# Antibody Fv design against a phage tail assembly chaperone

Target, a phage tail assembly chaperone: MKDLLNTSAALDDLLMDEDVLTNGRWIRPDPDRDLRILTKPLGDDYTDMQARLQRKAAQGFGGDTSRLPAAQKRQINAKCLIKHALVNVENCVIGGQELDFDAFCALIQEPRGQKLLGLAFIAANMATDADADELKEAEGN

Starting Fv: VH: QVQLVQSGAEVKKPGASVKVSCKAFGYTFTNYRMHWVRQAPGQGLEWVGWISPGLGNTNYAQKFQGRVTMTRDTSISTAYMELSRLRSDDTAVYYCARDGGPDTEFYIWGQGTMVTVSS VL: DIQMTQSPSSVSASVGDRVTIACRASESIAKLLNWYQQRPGKAPQLLIYAASSLQSGVPSRFSGSGSGTDFTLTINSLQPEDFATYYCQQSYSSRRTFGGGTKLEIK

In silico complex, binder last:
Amino acid sequence: MKDLLNTSAALDDLLMDEDVLTNGRWIRPDPDRDLRILTKPLGDDYTDMQARLQRKAAQGFGGDTSRLPAAQKRQINAKCLIKHALVNVENCVIGGQELDFDAFCALIQEPRGQKLLGLAFIAANMATDADADELKEAEGN
Amino acid sequence: QVQLVQSGAEVKKPGASVKVSCKAFGYTFTNYRMHWVRQAPGQGLEWVGWISPGLGNTNYAQKFQGRVTMTRDTSISTAYMELSRLRSDDTAVYYCARDGGPDTEFYIWGQGTMVTVSS
Amino acid sequence: DIQMTQSPSSVSASVGDRVTIACRASESIAKLLNWYQQRPGKAPQLLIYAASSLQSGVPSRFSGSGSGTDFTLTINSLQPEDFATYYCQQSYSSRRTFGGGTKLEIK
């Protein structure tokens, strides 16, 4: 029987898929665009790196990370996302070229790539917030 | 250990088709594009195309559009390249190579498959 | 497609020499340029990625530089194992393209 315990009280849907935690999943962050981003959920390694880089950058502000310029915060966030979450990209076409993953990662670190960085974070958050049933449904259909 | 293992050498007549396989080991096959690159004897490297095994989409060099088909079987982590209407100038070593990723093992190549097209 | 022009097509040199190989892209590829070494009968091997980053296990006598459209591979103090063919390849576009190759031969 598919629901061996046959109970709506089962909590299996609250567990994150171990394969997704290790390998990530393909996400379509904007339903009006063909862009697909393969990303792991955001986890402790992302948060720890972000905190370390922000503390280091804030040394010039007496350790006050609230004083960091917005551009510097974006660059730190992009580096953390690239290091700990992003795995691949598909259908990223800019200037008539489909970008390789490395080119996508370089672009989202530039000021002109801010909207793409935003979509990358949307994808990572979607991978973080999705449950196992949603992940299986997205793969199948 | 990341490794790509290709099928053995093939001898074909002009007008035939050839299908070369590339089996992946040591990584999540569906996460990275598989590229195909060929090299005619004494010549340089020529990109043929890629397949994204997870999404199933492909991209082919213009020269091969309409003659090449790239497929995969995710259950056995194997990519395939089929080239049809073979000509003598298709004689080459055909390599599969994995696309790069966040790991340090970028651009892993298979050992190559010699395809000889002769009368 | 992004065209890659590599020069020279061949170089004759001696052990201990310094050799420089050039690669030009038809449009900007930022720093997304790889260098490969291919010995006879073998698959290509990655030497340098992102224009200047050495792949693990590659000797420090290899170095790369450049950005935009113009790139250089330099081999300092050639060793016998360095006589091979070298290729540049852009990784900016998923539609990868290679330079024509440079054959490095013993003088």

The site combines target strand residues W26, R36, L38 and V87 to E90 with an acidic stretch, Q97 to A103, that runs from a loop into a helix. The heavy chain mainly covers the strands and target N23, and the light chain lies along the acidic stretch. Numbering is sequential along each chain.

All structures and outcomes here come from computational prediction, and none was measured. Each mutant is made from and compared with the reference, the best design so far.

## CDR-H1, CDR-H2 and CDR-L3

The first mutant pairs heavy-chain L55S with light-chain S94T. The leucine rests against target W26, R36 and E90, and the serine shares a backbone hydrogen bond with target E98. Predicted binding is greatly improved, and this becomes the reference. Heavy-chain S55 only grazes target R36 and E90, light-chain T94 keeps the backbone bond, and heavy-chain R33 loses its salt bridge to target E90. The contacts do not explain the gain, though a small polar residue may suit the charged surroundings better than leucine.

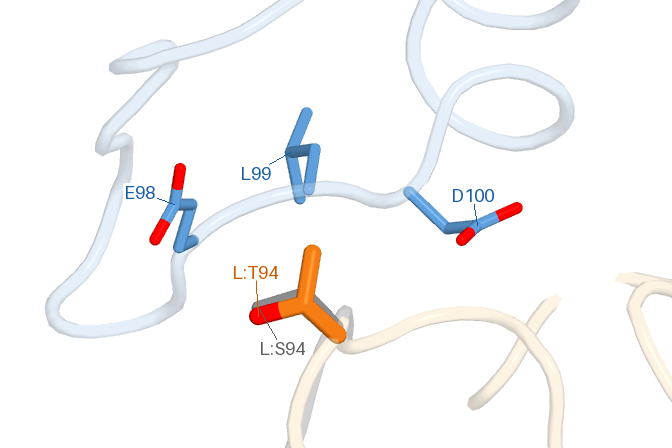
Light-chain S94T, with the old side chain in gray, the new one in orange and target E98, L99 and D100 in blue. These views use one predicted model apiece and draw its polar contacts as dashes; some don't hold up in repeat predictions, and the text doesn't count them.

Heavy-chain R33S comes with light-chain S93R. The arginine bonds to the target V89 backbone and forms a salt bridge with target E98, while the serine hydrogen-bonds to target Q97. Predicted binding is sharply reduced, and the Fv cannot be placed reliably. Removing a positive charge from an acidic patch is a plausible cause, but either substitution could be responsible.

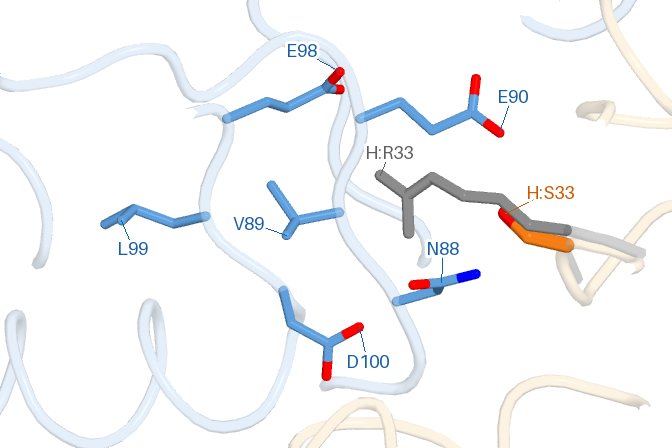
Heavy-chain R33S laid onto the reference pose, near target V89, E90, E98 and D100.

Next, heavy-chain N31H is joined by light-chain T94K. The asparagine hydrogen-bonds to the target N23 backbone, touches target L38 and bonds to target N88 through its own backbone. The threonine lies against target E98. The result is much reduced predicted binding, with no dependable pose. Histidine may miss the asparagine's bonding geometry, or lysine may fit poorly despite its complementary charge.

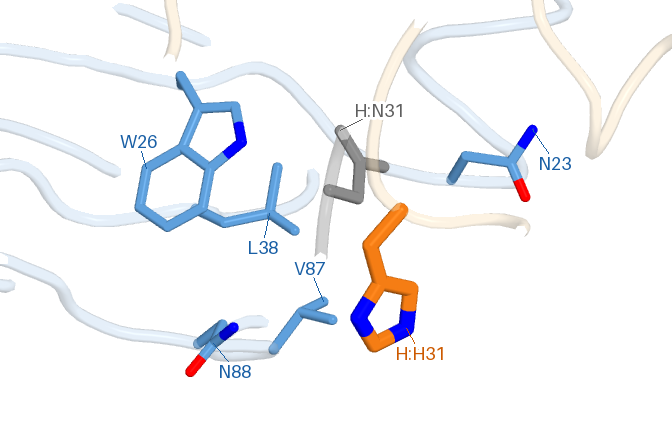
Heavy-chain N31H with target N23, L38 and N88.

## CDR-H2, CDR-H3 and CDR-L1

Heavy-chain G54Y/P102R replaces a glycine that brushes target E139 and a proline that sits on target V87 and F101. Predicted binding is improved, and both substitutions are carried forward. The tyrosine lies against target W26 and R36. The arginine keeps the proline's partners, reaches target H84 and hydrogen-bonds to the backbones of target K83 and V87, although it nears the like charge of target K40. Light-chain T94 also gains contact with target D100. Added aromatic packing may help, as may the backbone NH that proline lacks.

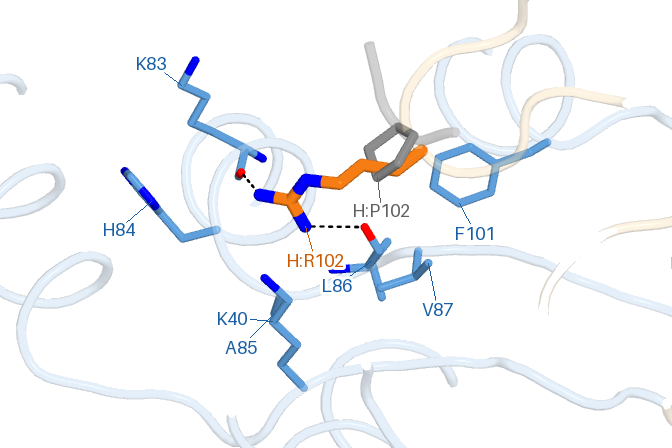
Heavy-chain P102R with target K40, K83, H84, V87 and F101.

Heavy-chain S55Y is combined with light-chain L32F. The serine now hydrogen-bonds to target E90, and the leucine touches target D102 and A103. This pair reduces predicted binding. The new tyrosine covers target W26, R36 and E90 without that bond, and the phenylalanine adds target A106. Meanwhile, heavy-chain Y54 loses target R36, and heavy-chain R102 loses its packing against target H84 and V87. The adjacent tyrosines may compete for one surface. Heavy-chain E105 also approaches target D102, a possible repulsion.

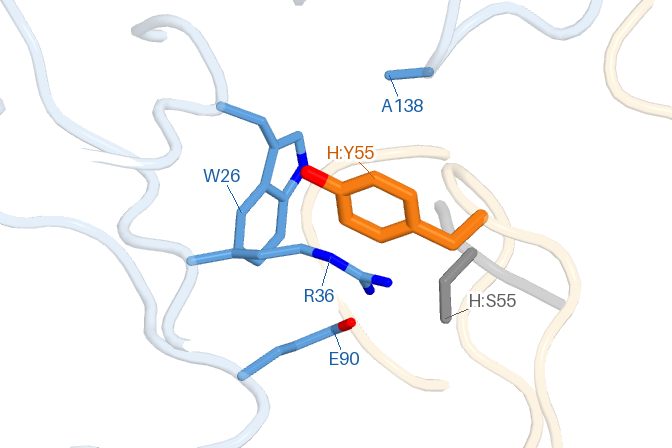
Heavy-chain S55Y with target W26, R36, E90 and A138.

## CDR-H1 along the target strands

Heavy-chain Y32F removes the hydroxyl from a ring that leans on target V87. Predicted binding is essentially unchanged, so the reference stays. Phenylalanine makes the same contact, suggesting that the hydroxyl adds little.

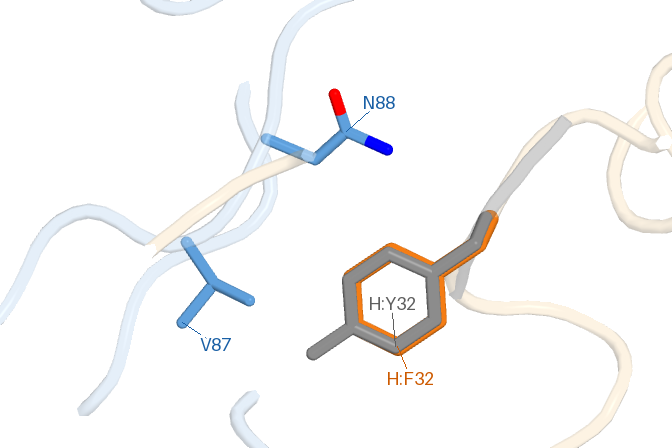
Heavy-chain Y32F with target V87 and N88.

Heavy-chain N31S/R33Y changes the asparagine that meets target N23, L38 and N88, and the arginine that bonds to target V89 and now pairs with target D100. Predicted binding is strongly reduced, and no trustworthy pose emerges. Serine may be too short for the asparagine's side-chain bond, and tyrosine cannot form a salt bridge.

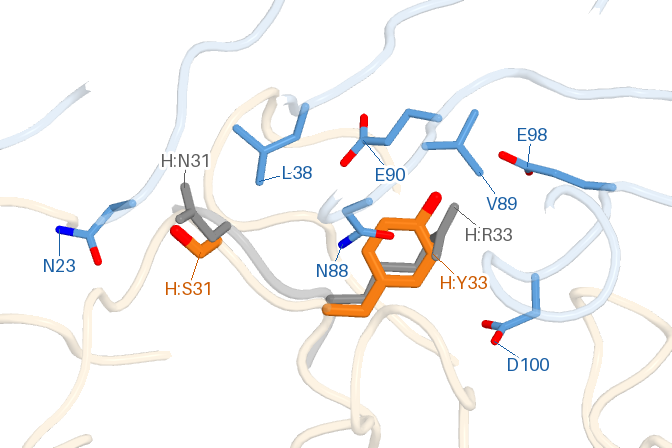
Heavy-chain N31S/R33Y laid onto the reference pose, near target N23, N88, V89 and D100.

Heavy-chain N31Y and light-chain T94N replace that same asparagine and the threonine beside target E98 and D100. A large reduction in predicted binding follows, with the Fv's placement left uncertain. Histidine, serine and tyrosine may all fit worse than asparagine at heavy-chain position 31, but each comes with a second substitution.

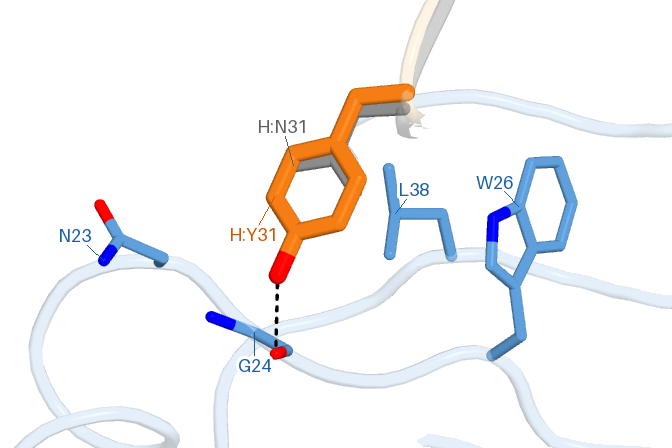
Heavy-chain N31Y with target N23, G24, W26 and L38.

## CDR-L3 along the acidic loop

Light-chain S93L exchanges the serine that hydrogen-bonds to target Q97. Predicted binding is improved, making this the new reference. Leucine nestles against target Q97 and L99, and light-chain T94 gains a hydrogen bond to target E98, while heavy-chain R102 loses touch with target H84. Covering the nonpolar target L99 probably outweighs the serine's lost bond.

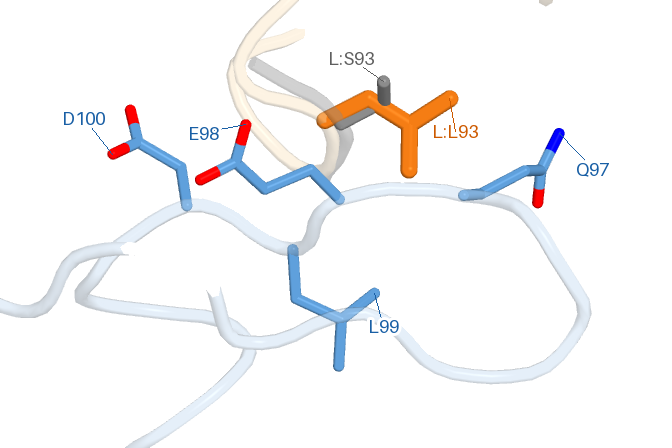
Light-chain S93L with target Q97, E98, L99 and D100.

Heavy-chain Y32F returns alongside light-chain Y92L. The first tyrosine touches target V87. The second touches target L99 and A103 and pairs backbone to backbone with target D100. Predicted binding stays about the same. Phenylalanine keeps its contact, and leucine keeps target L99 and the backbone bond, which may be enough without target A103.

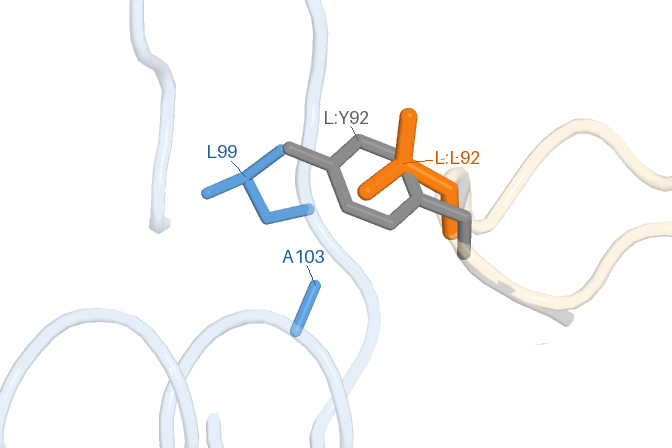
Light-chain Y92L with target L99 and A103.

Light-chain Y92L/R96K alters that same light-chain tyrosine and an arginine that forms a salt bridge with target D100. There is no clear change in predicted binding. Leucine retains only the backbone bond, and lysine preserves the salt bridge, so either positive side chain seems to serve.

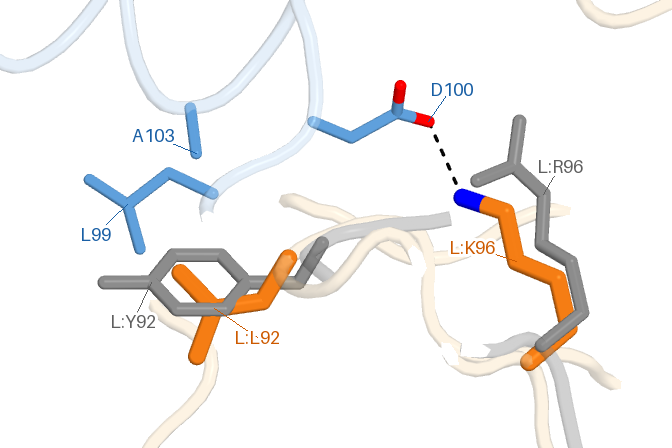
Light-chain Y92L/R96K with target L99, D100 and A103.

## CDR-L1 and CDR-H3

Light-chain A30G trims a residue with no lasting target contact. Predicted binding is effectively unchanged. Glycine makes none either, so the position probably lies outside the interface.

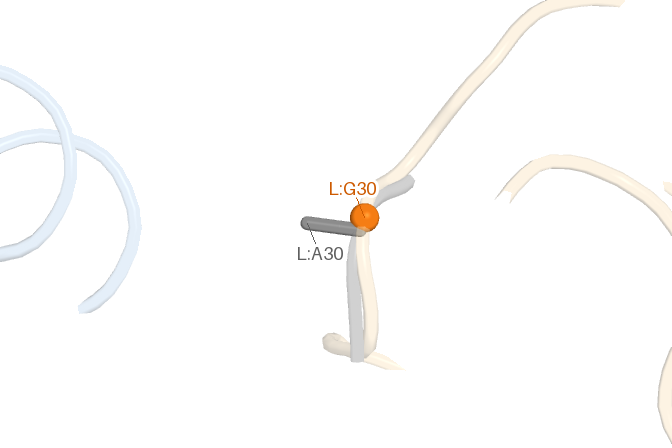
Light-chain A30G, with no target residue near enough to be drawn.

Heavy-chain G101W replaces a glycine that skims target V87, N88, F101 and D102. Predicted binding is reduced. Tryptophan presses against target L86, V87 and F101, but neighboring heavy-chain R102 loses its bonds to the target K83 and V87 backbones. The large ring likely displaces the loop, costing more than its packing returns.

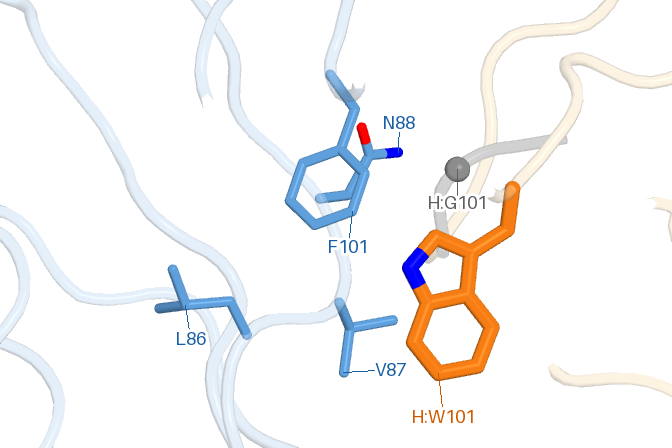
Heavy-chain G101W with target L86, V87, N88 and F101.

## The light chain over target Q97 to A106

Light-chain Y92L now appears alone, replacing the ring against target L99 and A103. Predicted binding holds level. Leucine keeps target A103 and the backbone bond to target D100. That bond survives in every mutant with this leucine while the packing varies, suggesting that the ring is dispensable.

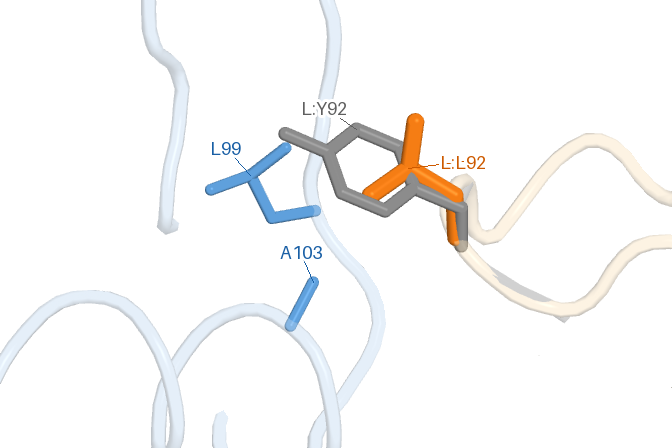
Light-chain Y92L beside target L99 and A103.

Light-chain L32F, also alone, enlarges the residue on target D102 and A103. It leaves predicted binding about unchanged. The ring additionally reaches target A106, with no apparent benefit. This points to heavy-chain S55Y as the likelier cause of the reduction when the two are paired, although the reference has since changed.

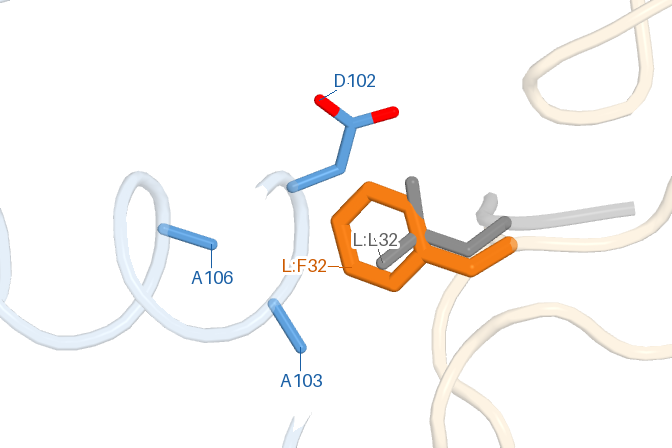
Light-chain L32F with target D102, A103 and A106.

Heavy-chain Y32F and light-chain L32F together change the tyrosine on target V87 and the leucine on target D102 and A103. Again predicted binding is much the same. Those contacts persist and target A106 is added, consistent with two independently tolerated substitutions.

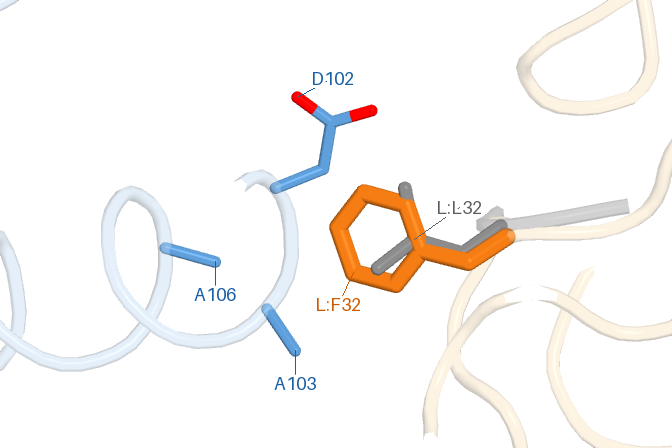
Light-chain L32F beside target D102, A103 and A106.

Light-chain S91L/L93F replaces a serine in glancing contact with target D100 and the leucine on target Q97 and L99. Predicted binding is comparable to that of the reference. The new leucine still hardly reaches target D100, and phenylalanine covers the same partners as before, so the extra bulk appears to add little.

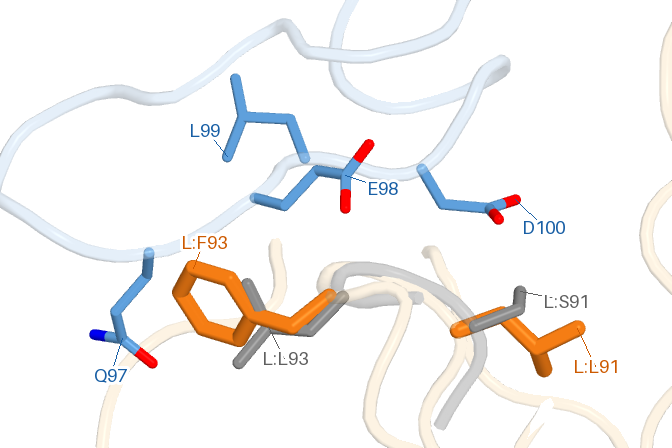
Light-chain S91L/L93F with target Q97, E98, L99 and D100.

## The whole interface

The best design carries heavy-chain G54Y/L55S/P102R and light-chain S93L/S94T. Its predicted binding is greatly improved over the start, and its interface is modelled with confidence.

Final Fv: VH: QVQLVQSGAEVKKPGASVKVSCKAFGYTFTNYRMHWVRQAPGQGLEWVGWISPYSGNTNYAQKFQGRVTMTRDTSISTAYMELSRLRSDDTAVYYCARDGGRDTEFYIWGQGTMVTVSS VL: DIQMTQSPSSVSASVGDRVTIACRASESIAKLLNWYQQRPGKAPQLLIYAASSLQSGVPSRFSGSGSGTDFTLTINSLQPEDFATYYCQQSYLTRRTFGGGTKLEIK

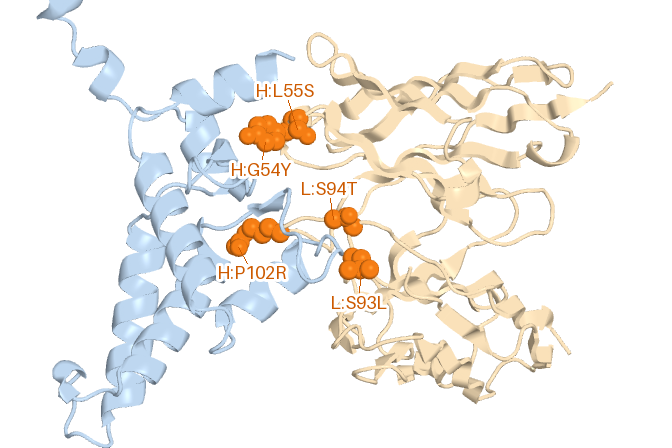
The final complex, with the target in pale blue, the Fv in pale orange and side chains that differ from the start as orange spheres.

On the heavy chain, the predictions favor an aromatic residue at 54 over target W26 and R36, a small polar residue at 55 beside target E90, and glycine at 101 followed by an arginine that bonds to the target backbone. They also favor keeping heavy-chain N31 for hydrogen bonding and R33 for the acidic patch. Apart from the glycine, these preferences are inferred from paired substitutions.

On the light chain, they favor a hydrophobic residue at 93 against target L99, backbone bonds from 92 and 94 to target D100 and E98, and a retained positive charge at 96. Threonine suits 94, though its effect is never isolated. Extra bulk at light-chain 32 or 91 brings no evident predicted gain. The changes to avoid are large side chains at heavy-chain 55 and 101 and the replacement of heavy-chain N31 or R33.